# Antibody Fv designs against cytochrome b-c1 complex subunit 6

A lone tryptophan, set among tyrosines and a phenylalanine on a helical surface, marked the binding site on cytochrome b-c1 complex subunit 6 from flowering plants (Magnoliopsida). Charged residues and a loop bordered this aromatic patch. All structures and binding effects described here came from prediction rather than measurement.

Target sequence: MSDEEVVDPKATLEVTCKPKCVRQLKEYQACSRRVEGDESGHKHCTGQYFDYWQCIDKCVAPKLFEKLK

Starting antibody Fv: VH: QVQLVQSGAEVKKPGSSVKVSCKASGGSSNLSGSFISWVRQAPGQGLEWMGGIVAIMDSTNYAQKFQGRVTITADESTSTAYMELSSLRSEDTAVYYCAREMGLGARNVWGQGTTVTVSS VL: DIQMTQSPSSVSTSVGDRVTITCRASQDLFPFFAWYQQKPGKAPKLLIYDIHNRLSGVPSRFSGSGSGTDFTLTISTLQPEDFATYYCQQMEFFRITFGGGTKVDIK

The two are predicted to dock like this:
């Protein structure tokens, strides 16, 4: 792992974790397209967005914890 | 068709606080799944994000610049979000917008803006 | 907070010209990146979301591209109604940053 002057190893790990969460990203993007045409105001993609970040965090958390030991 | 209607213009003295409301109406007036952002724009300046709330989670995030001076809340029963800015200074003179994120970058709705003028 | 450096801050140009606006982020971004257009006295309007996706009704002369830290809005053939200020926006989780804006004026 790199100890470059970059002080945010979490951001580096997030980039590494992106491939593990492609399904959640695709579900969010599909939701975004559905909401674009929606005039009702009932639809939103907050849940899918949260699911994506939760997937990222599940991948990042154990790796970040190992670095802080 | 969802609309965000903001409270009216305010003139404030330095050191006081202002609370701006943002009510969802038309279409669905439910805030619960939405991310509501507050963005301000000083005369002749760019857009500045202040913070936001996901109402159903009572989850708030604030820009570092405003941390400690801004409080964002939502009342789901009235479909209204609020932004309160304390310890006002002349630099806080701006138009304050609320915006509702529907698809988080895919579609959003903006309020009409609320002019807040801070002068002695 | 992520910093967004938008350039140029202004451009004077003519109808028919190609206009390119860039945003550089202080760190690699997720694809939750948007471009807004704002005319005087009005709230901003969303043009492009998720880097590339034009909102319905936005003319095809507007295109977005980029990845990582570098993002670009291109207006291929400027029209009179395109004179406005443009902002990039990133969203990471529920935190938002706007670029400083680019005012596109008639030469």
């Amino acid at each position: 792992m790199s100890d470059e002057e970059v002080v945010d190893p979490k951001a580096t790990l997030e980039v590494t974790c992106k491939p593990k969460c492609v399904r959640q990203l695709k579900e969010y993007q599909a939701c975004s397209r559905r909401v674009e045409g929606d005039e009702s105001g009932h639809k939103h993609c907050t849940g899918q967005y949260f699911d994506y970040w939760q997937c990222i965090d599940k991948c990042v958390a154990p790796k970040l914890f190992e670095k802080l030991k | 068709q969802v609309q965000l209607v903001q409270s009216g213009a305010e003139v404030k003295k330095p050191g006081s606080s202002v609370k701006v409301s943002c009510k969802a109406s038309g279409g669905s007036s439910n805030l619960s799944g939405s991310f509501i952002s507050w963005v301000r724009q000083a005369p002749g300046q760019g857009l500045e994000w202040m913070g936001g709330i996901v109402a159903i989670m009572d989850s708030t995030n604030y820009a570092q610049k405003f941390q400690g001076r801004v409080t964002i809340t939502a009342d789901e029963s009235t479909s209204t979000a609020y932004m309160e800015l304390s310890s006002l200074r002349s630099e806080d003179t701006a138009v304050y917008y609320c915006a509702r994120e529907m698809g988080l970058g895919a579609r959003n709705v903006w309020g009409q803006g609320t002019t807040v003028t801070v002068s002695s | 907070d992520i910093q967004m450096t938008q350039s140029p801050s202004s451009v004077s140009t003519s109808v028919g010209d190609r206009v390119t606006i860039t945003c550089r982020a202080s760190q690699d971004l997720f694809p939750f990146f948007a471009w807004y257009q704002q005319k005087p006295g009005k709230a901003p309007k969303l043009l492009i979301y998720d880097i590339h996706n034009r909102l319905s009704g936005v003319p095809s002369r507007f295109s977005g591209s980029g990845s990582g830290t570098d993002f670009t809005l291109t207006i291929s053939t400027l029209q009179p109604e395109d004179f406005a200020t443009y902002y990039c926006q990133q969203m990471e989780f529920f935190r938002i940053t706007f670029g400083g804006g680019t005012k596109v004026d008639i030469k």

Residues were numbered sequentially along each chain, without an antibody numbering scheme.

## 1. Heavy-chain p.Gly103Ser

Heavy-chain Gly103, in CDR-H3, hydrogen-bonded through its backbone to target Tyr28 and Ser32. The serine variant's affinity was estimated to be lower than that of the starting design. No reliable pose emerged, so the cause was uncertain; the loop, as it then sat, may have had little room for a side chain.

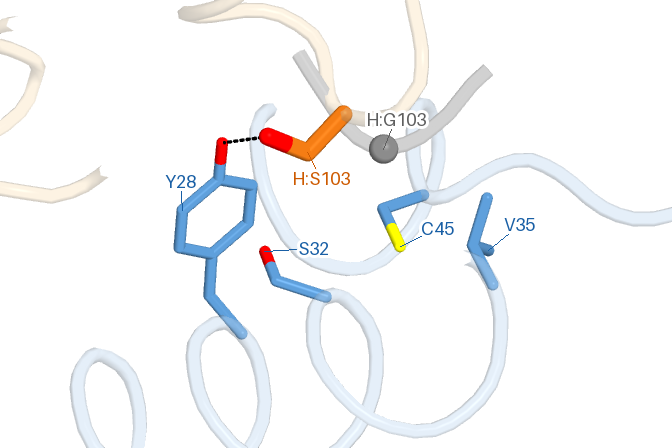
Heavy-chain p.Gly103Ser near target Tyr28 and Ser32, with the old side chain gray, the new one orange and target residues blue. Dashes in these pictures mark polar contacts in a single prediction; the discussion ignores those that don't recur across predictions.

## 2. Light-chain p.Phe32Tyr

Light-chain Phe32, in CDR-L1, nestled among target Leu25, Tyr28, Tyr49, Tyr52 and Trp53. The prediction was that, with tyrosine here, the starting design would remain the better binder. The variant could not be placed with confidence. Burying a hydroxyl in this largely nonpolar pocket may have been costly.

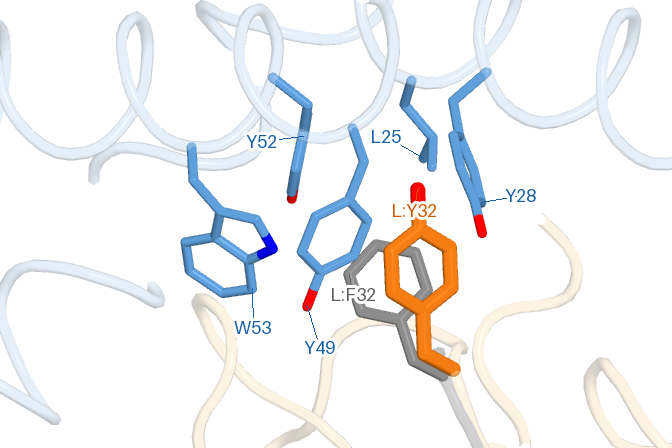
Light-chain p.Phe32Tyr among target Leu25, Tyr28, Tyr49, Tyr52 and Trp53.

## 3. Heavy-chain p.Ser34Arg

Heavy-chain Ser34, in CDR-H1, only grazed target Thr46. When assessed computationally, the arginine variant underperformed the starting design. Its binding geometry was unresolved, though a long, positive side chain might have crowded the target loop carrying Lys43.

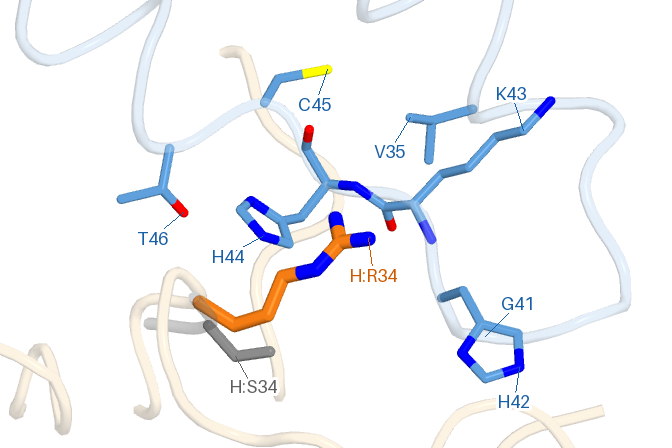
Heavy-chain p.Ser34Arg, laid onto the earlier design's pose, beside target residues Gly41 to Thr46.

## 4. Light-chain p.Phe93Arg

Light-chain Phe93, in CDR-L3, lay against target Phe50 and Trp53, its backbone hydrogen-bonded to target Tyr49. According to the model, the arginine variant should bind more tightly, and it became the best design so far.

Arginine gave up target Phe50 but kept the other contacts and formed salt bridges with target Glu14 and Asp57. Pairing with these acids at the rim of the aromatic patch probably outweighed repulsion from nearby target Lys10.

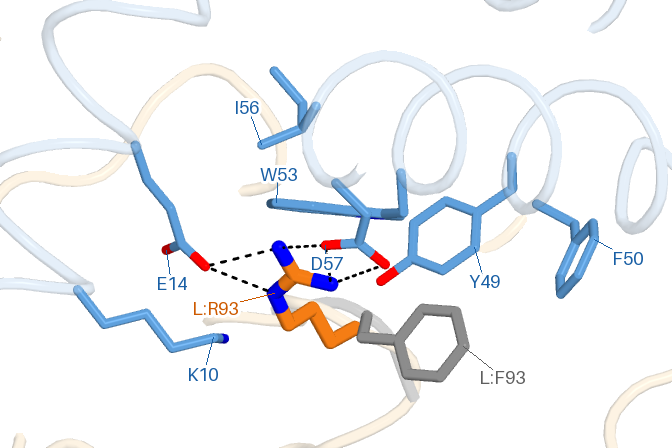
Light-chain p.Phe93Arg with target Lys10, Glu14, Trp53 and Asp57.

## 5. Heavy-chain p.Gly33Tyr and p.Val54Thr, light-chain p.Pro31Thr and p.Ser56Tyr

Heavy-chain Gly33 hydrogen-bonded through its backbone to target Thr46, which heavy-chain Val54 also touched. Light-chain Pro31 rested on target Leu25, and the light-chain Ser56 backbone bonded to target Glu36. The predicted consequence for complex formation was no clear difference, and the mutations were dropped.

Both backbone bonds survived. Heavy-chain Tyr33 reached target His44, and light-chain Thr31 added contact with target Tyr28 and a hydrogen bond to Gln29, but heavy-chain Thr54 lost steady contact. Gains and losses may have cancelled.

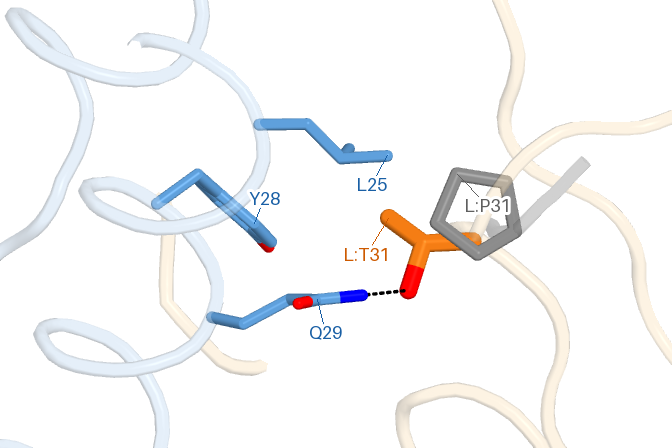
Light-chain p.Pro31Thr beside target Leu25, Tyr28 and Gln29.

## 6. Heavy-chain p.Leu104Pro

Heavy-chain Leu104, in CDR-H3, leaned on target Tyr28 and Tyr49 and made a backbone hydrogen bond to the former. The proline variant showed improved predicted binding and became the best design so far.

Proline retained those contacts and added target Cys45, although some contacts with target Glu36 and Asp38 were lost elsewhere. Its compact ring may have fitted the tyrosines well while stiffening the loop in a useful shape.

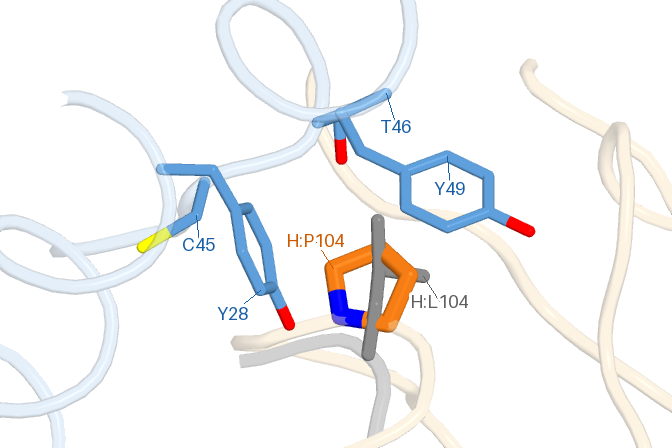
Heavy-chain p.Leu104Pro with target Tyr28, Cys45 and Tyr49.

## 7. Heavy-chain p.Met57Tyr

Heavy-chain Met57, in CDR-H2, touched target Phe50. The tyrosine variant's affinity was estimated to fall below that of the best design so far, and it was set aside.

Tyrosine still met target Phe50, but other residues lost contact with target Ala11, Lys18 and His44. The stiffer ring may have nudged the binder's pose; the local contact alone did not explain the result.

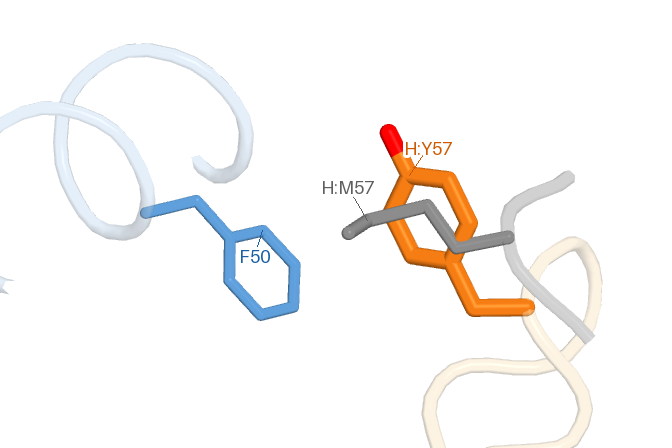
Heavy-chain p.Met57Tyr next to target Phe50.

## 8. Heavy-chain p.Met57Tyr and p.Met102Asn, light-chain p.Pro31Val and p.Glu92Lys

Heavy-chain Met57 touched target Phe50, while heavy-chain Met102 met target Val35 and shared a backbone hydrogen bond with Cys45. Light-chain Pro31 rested on target Leu25. Light-chain Glu92 lay on target Trp53, paired with Lys18 but close to the like-charged Glu14. With these mutations in place, the variant was predicted to outperform the best design so far, and all four were carried forward.

Light-chain Lys92 stayed on target Trp53 and formed a salt bridge with Glu14, while light-chain Asp28 took over target Lys18. Heavy-chain Asn102 kept its backbone bond and moved against target Lys43 and His44. Light-chain Val31 still met target Leu25, and heavy-chain Tyr57 only brushed target Thr46 and Gly47. Turning repulsion into attraction was a plausible contributor, but no single mutation could be credited, and p.Met57Tyr had been unfavorable alone.

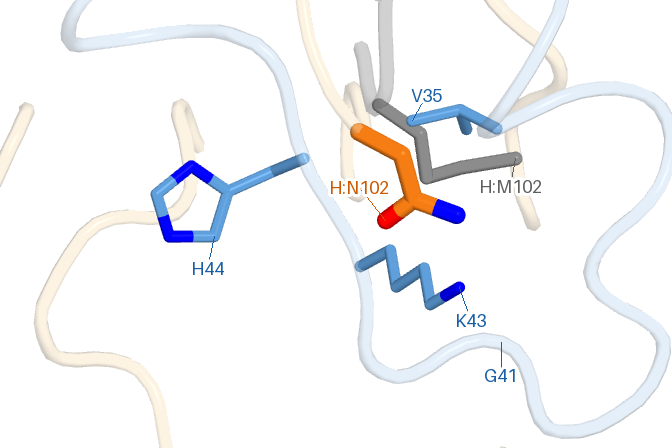
Heavy-chain p.Met102Asn with target Val35, Gly41, Lys43 and His44.

## 9. Light-chain p.Phe32Asn

Light-chain Phe32 now sat among target Tyr28, Tyr49, Tyr52 and Trp53. In the computed comparison, the asparagine variant fell far short of the best design so far.

Asparagine touched and hydrogen-bonded to target Tyr28 but reached none of the other rings. Together with the tyrosine result, this suggested that the pocket favored a large, wholly nonpolar side chain.

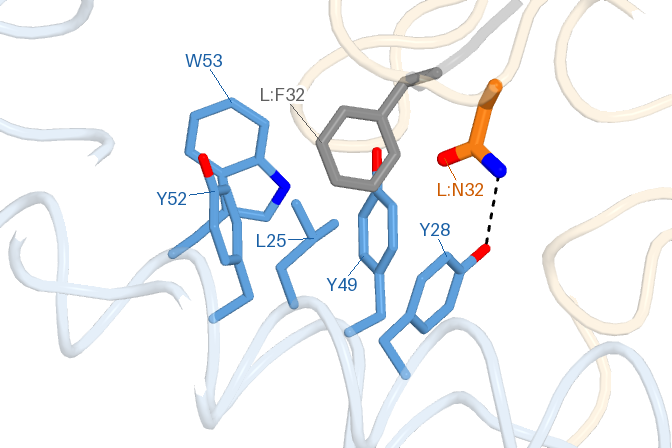
Light-chain p.Phe32Asn among target Tyr28, Tyr49, Tyr52 and Trp53.

## 10. Light-chain p.Tyr49Trp, p.Asp50Gly, p.Ser56Lys and p.Arg93Tyr

In the light chain, framework Tyr49 touched target Ser32 and hydrogen-bonded to target Glu36, as did the Ser56 backbone. Light-chain Asp50 skimmed target Tyr28, Gln29 and Ser32, and light-chain Arg93 paired with target Glu14 and Asp57. The variant was expected to bind less tightly than the best design so far and was discarded.

Light-chain Trp49 added target Arg33 but lost its hydrogen bond; light-chain Gly50 made no lasting contact, and light-chain Lys56 kept the backbone bond. Light-chain Tyr93 exchanged the salt bridges for hydrogen bonds to target Lys10, Glu14 and Asp57. Losing charge pairing may have mattered, though it was not isolated.

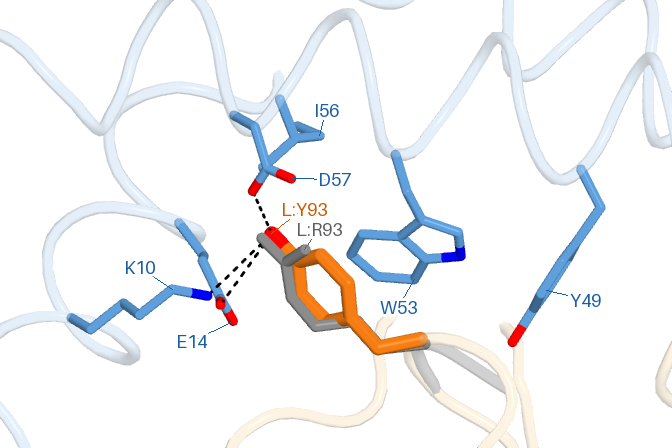
Light-chain p.Arg93Tyr with target Lys10, Glu14, Trp53 and Asp57.

## 11. Heavy-chain p.Gly103Ser

By this stage, heavy-chain Gly103 made only faint contact with target Cys45. The modelled effect of serine on complex formation was negligible, and glycine stayed.

Serine hydrogen-bonded to target Tyr28 and Ser32 and pressed against Ser32 and Cys45. The changes at neighboring heavy-chain positions 102 and 104 may have made room that was missing in design 1, although the new bonds brought no evident benefit.

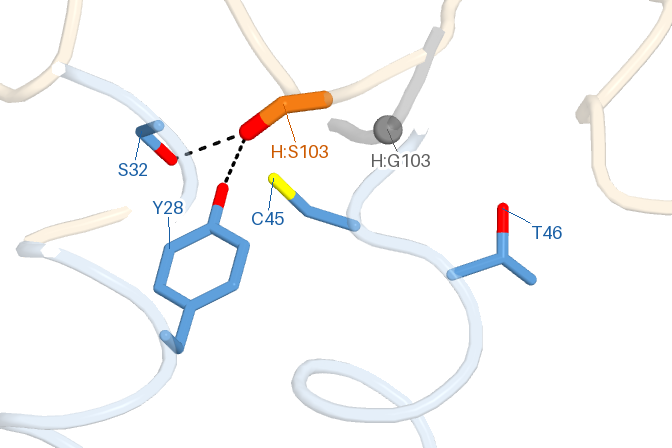
Heavy-chain p.Gly103Ser with target Tyr28, Ser32 and Cys45.

## 12. Heavy-chain p.Asn102Asp

Heavy-chain Asn102 lay against target Lys43 and His44, with a backbone hydrogen bond to Cys45. The aspartate variant showed essentially unchanged predicted binding and was not kept.

Aspartate retained target His44 and the backbone bond but formed no salt bridge with Lys43. Methionine, asparagine and aspartate all made that bond, suggesting that the main chain did much of the work here.

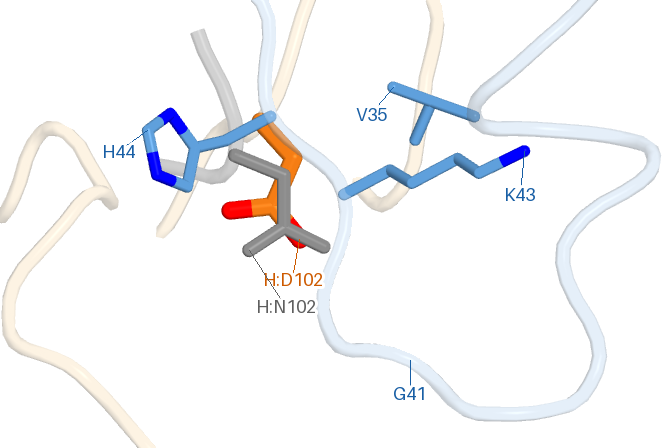
Heavy-chain p.Asn102Asp beside target Lys43 and His44.

## 13. Heavy-chain p.Asn30Ser

Heavy-chain Asn30, in CDR-H1, had no lasting contact with the target. The serine variant's estimated affinity was close to that of the best design so far, which was retained. Serine also stayed clear of the target, which probably explained the result, although a salt bridge appeared between heavy-chain Arg107 and target Glu39.

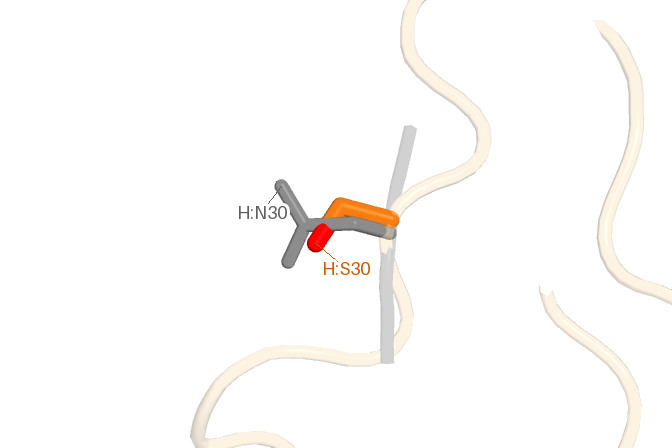
Heavy-chain p.Asn30Ser, with no target residue close enough to be drawn.

## 14. Light-chain p.Phe30Pro

Light-chain Phe30, in CDR-L1, spanned target Glu14, Val15, Lys18, Tyr52 and Trp53. With proline here, the variant was predicted to roughly match the best design so far, and phenylalanine stayed.

Proline held on to only target Tyr52 and Trp53, while light-chain Asp50 gained a hydrogen bond to target Ser32. The aromatic contacts may have been the useful part of this position's reach.

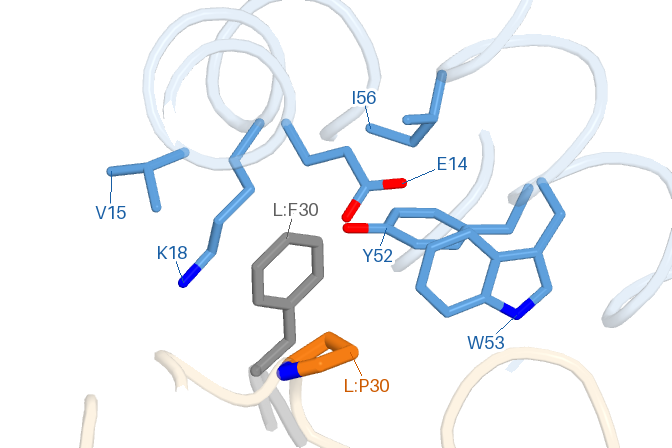
Light-chain p.Phe30Pro with target Glu14, Val15, Lys18, Tyr52 and Trp53.

## 15. Light-chain p.Phe94Gly

Light-chain Phe94, in CDR-L3, covered target Thr46, Tyr49 and Phe50, and its backbone bonded to that tyrosine. On computational assessment, the glycine variant performed like the best design so far and was not adopted.

The backbone bond remained, and heavy-chain Phe35 picked up the same target residues. That replacement ring probably offset the missing one.

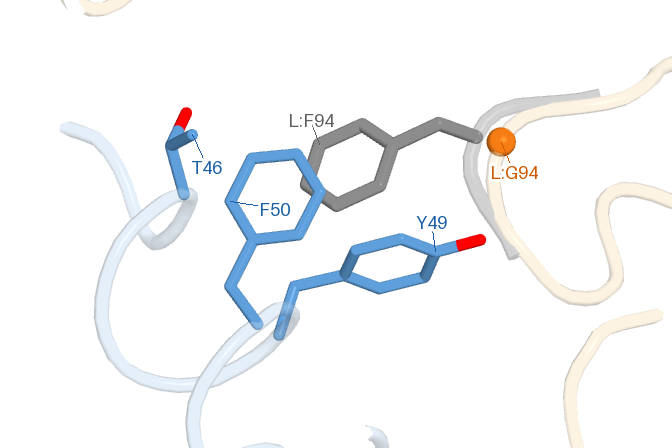
Light-chain p.Phe94Gly beside target Thr46, Tyr49 and Phe50.

## 16. Heavy-chain p.Val54His, light-chain p.Phe30Tyr, p.Asp50Gly and p.Arg93Ser

Heavy-chain Val54 touched target Thr46. Light-chain Phe30 stretched from target Glu14 to Trp53, light-chain Asp50 skimmed the helix around target Gln29, and light-chain Arg93 paired with target Glu14 and Asp57. The variant was expected to bind far less tightly than the best design so far.

No dependable pose was found. Serine could not have replaced the arginine's salt bridges, but any of the other mutations might have contributed.

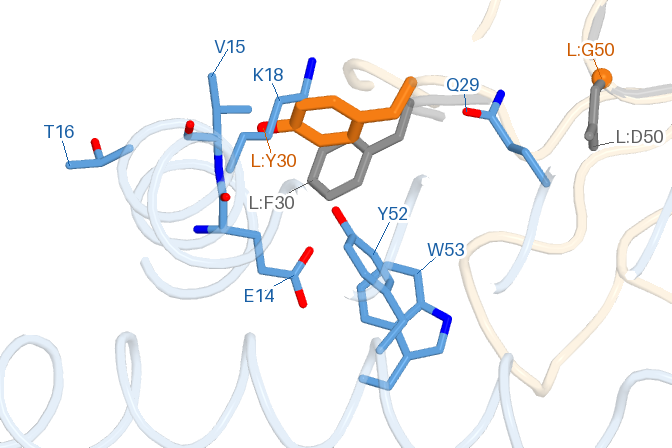
Light-chain p.Phe30Tyr and p.Asp50Gly, laid onto the earlier design's pose, with target Glu14, Lys18, Gln29, Tyr52 and Trp53.

## 17. Heavy-chain p.Gly27Gln

Heavy-chain Gly27, in CDR-H1, made only glancing contact with target His42. Glutamine had no appreciable predicted effect on complex formation and was not retained. It too merely brushed target His42, suggesting a position at the fringe of the interface.

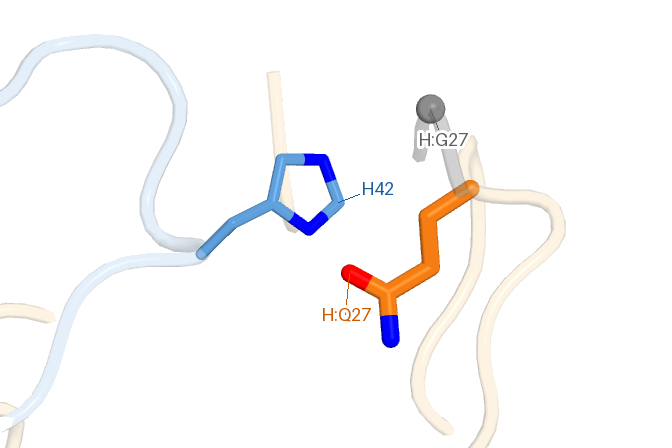
Heavy-chain p.Gly27Gln near target His42.

## The best design overall

Design 8 finished best, with far better predicted binding than the start and a moderately confident interface model. It carried heavy-chain p.Met57Tyr, p.Met102Asn and p.Leu104Pro, and light-chain p.Pro31Val, p.Glu92Lys and p.Phe93Arg.

Final sequence: VH: QVQLVQSGAEVKKPGSSVKVSCKASGGSSNLSGSFISWVRQAPGQGLEWMGGIVAIYDSTNYAQKFQGRVTITADESTSTAYMELSSLRSEDTAVYYCARENGPGARNVWGQGTTVTVSS VL: DIQMTQSPSSVSTSVGDRVTITCRASQDLFVFFAWYQQKPGKAPKLLIYDIHNRLSGVPSRFSGSGSGTDFTLTISTLQPEDFATYYCQQMKRFRITFGGGTKVDIK

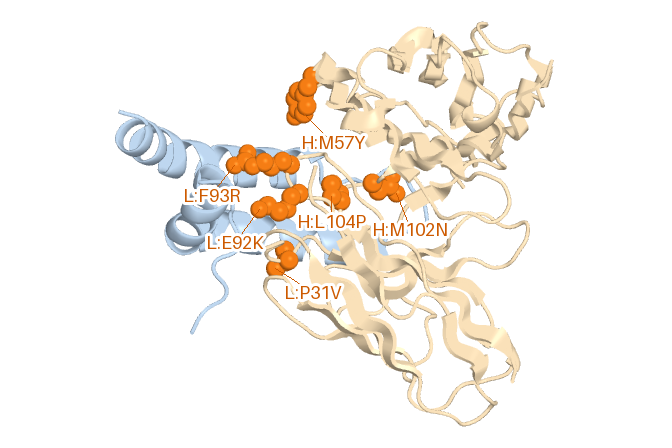
The final complex, with the target pale blue, the binder pale orange and side chains that differ from the start as orange spheres.

## What the target wanted from a binder

The predictions favored phenylalanine at light-chain 32, filling the pocket of target Tyr28, Tyr49, Tyr52 and Trp53. At its acidic rim they favored positive charge: arginine at light-chain 93 for target Glu14 and Asp57 and, less certainly, lysine at light-chain 92. In CDR-H3, they favored proline at heavy-chain 104 against the target's tyrosines, with a backbone bond from position 102 to target Cys45.

Light-chain 30 and 94 tolerated smaller residues, and heavy-chain 27 and 30 mattered little in the substitutions tried. Serine at heavy-chain 103 and tyrosine at heavy-chain 57 were acceptable only alongside other changes. The predictions argued against polar groups at light-chain 32, arginine at heavy-chain 34, and combinations that removed the positive charge at light-chain 93.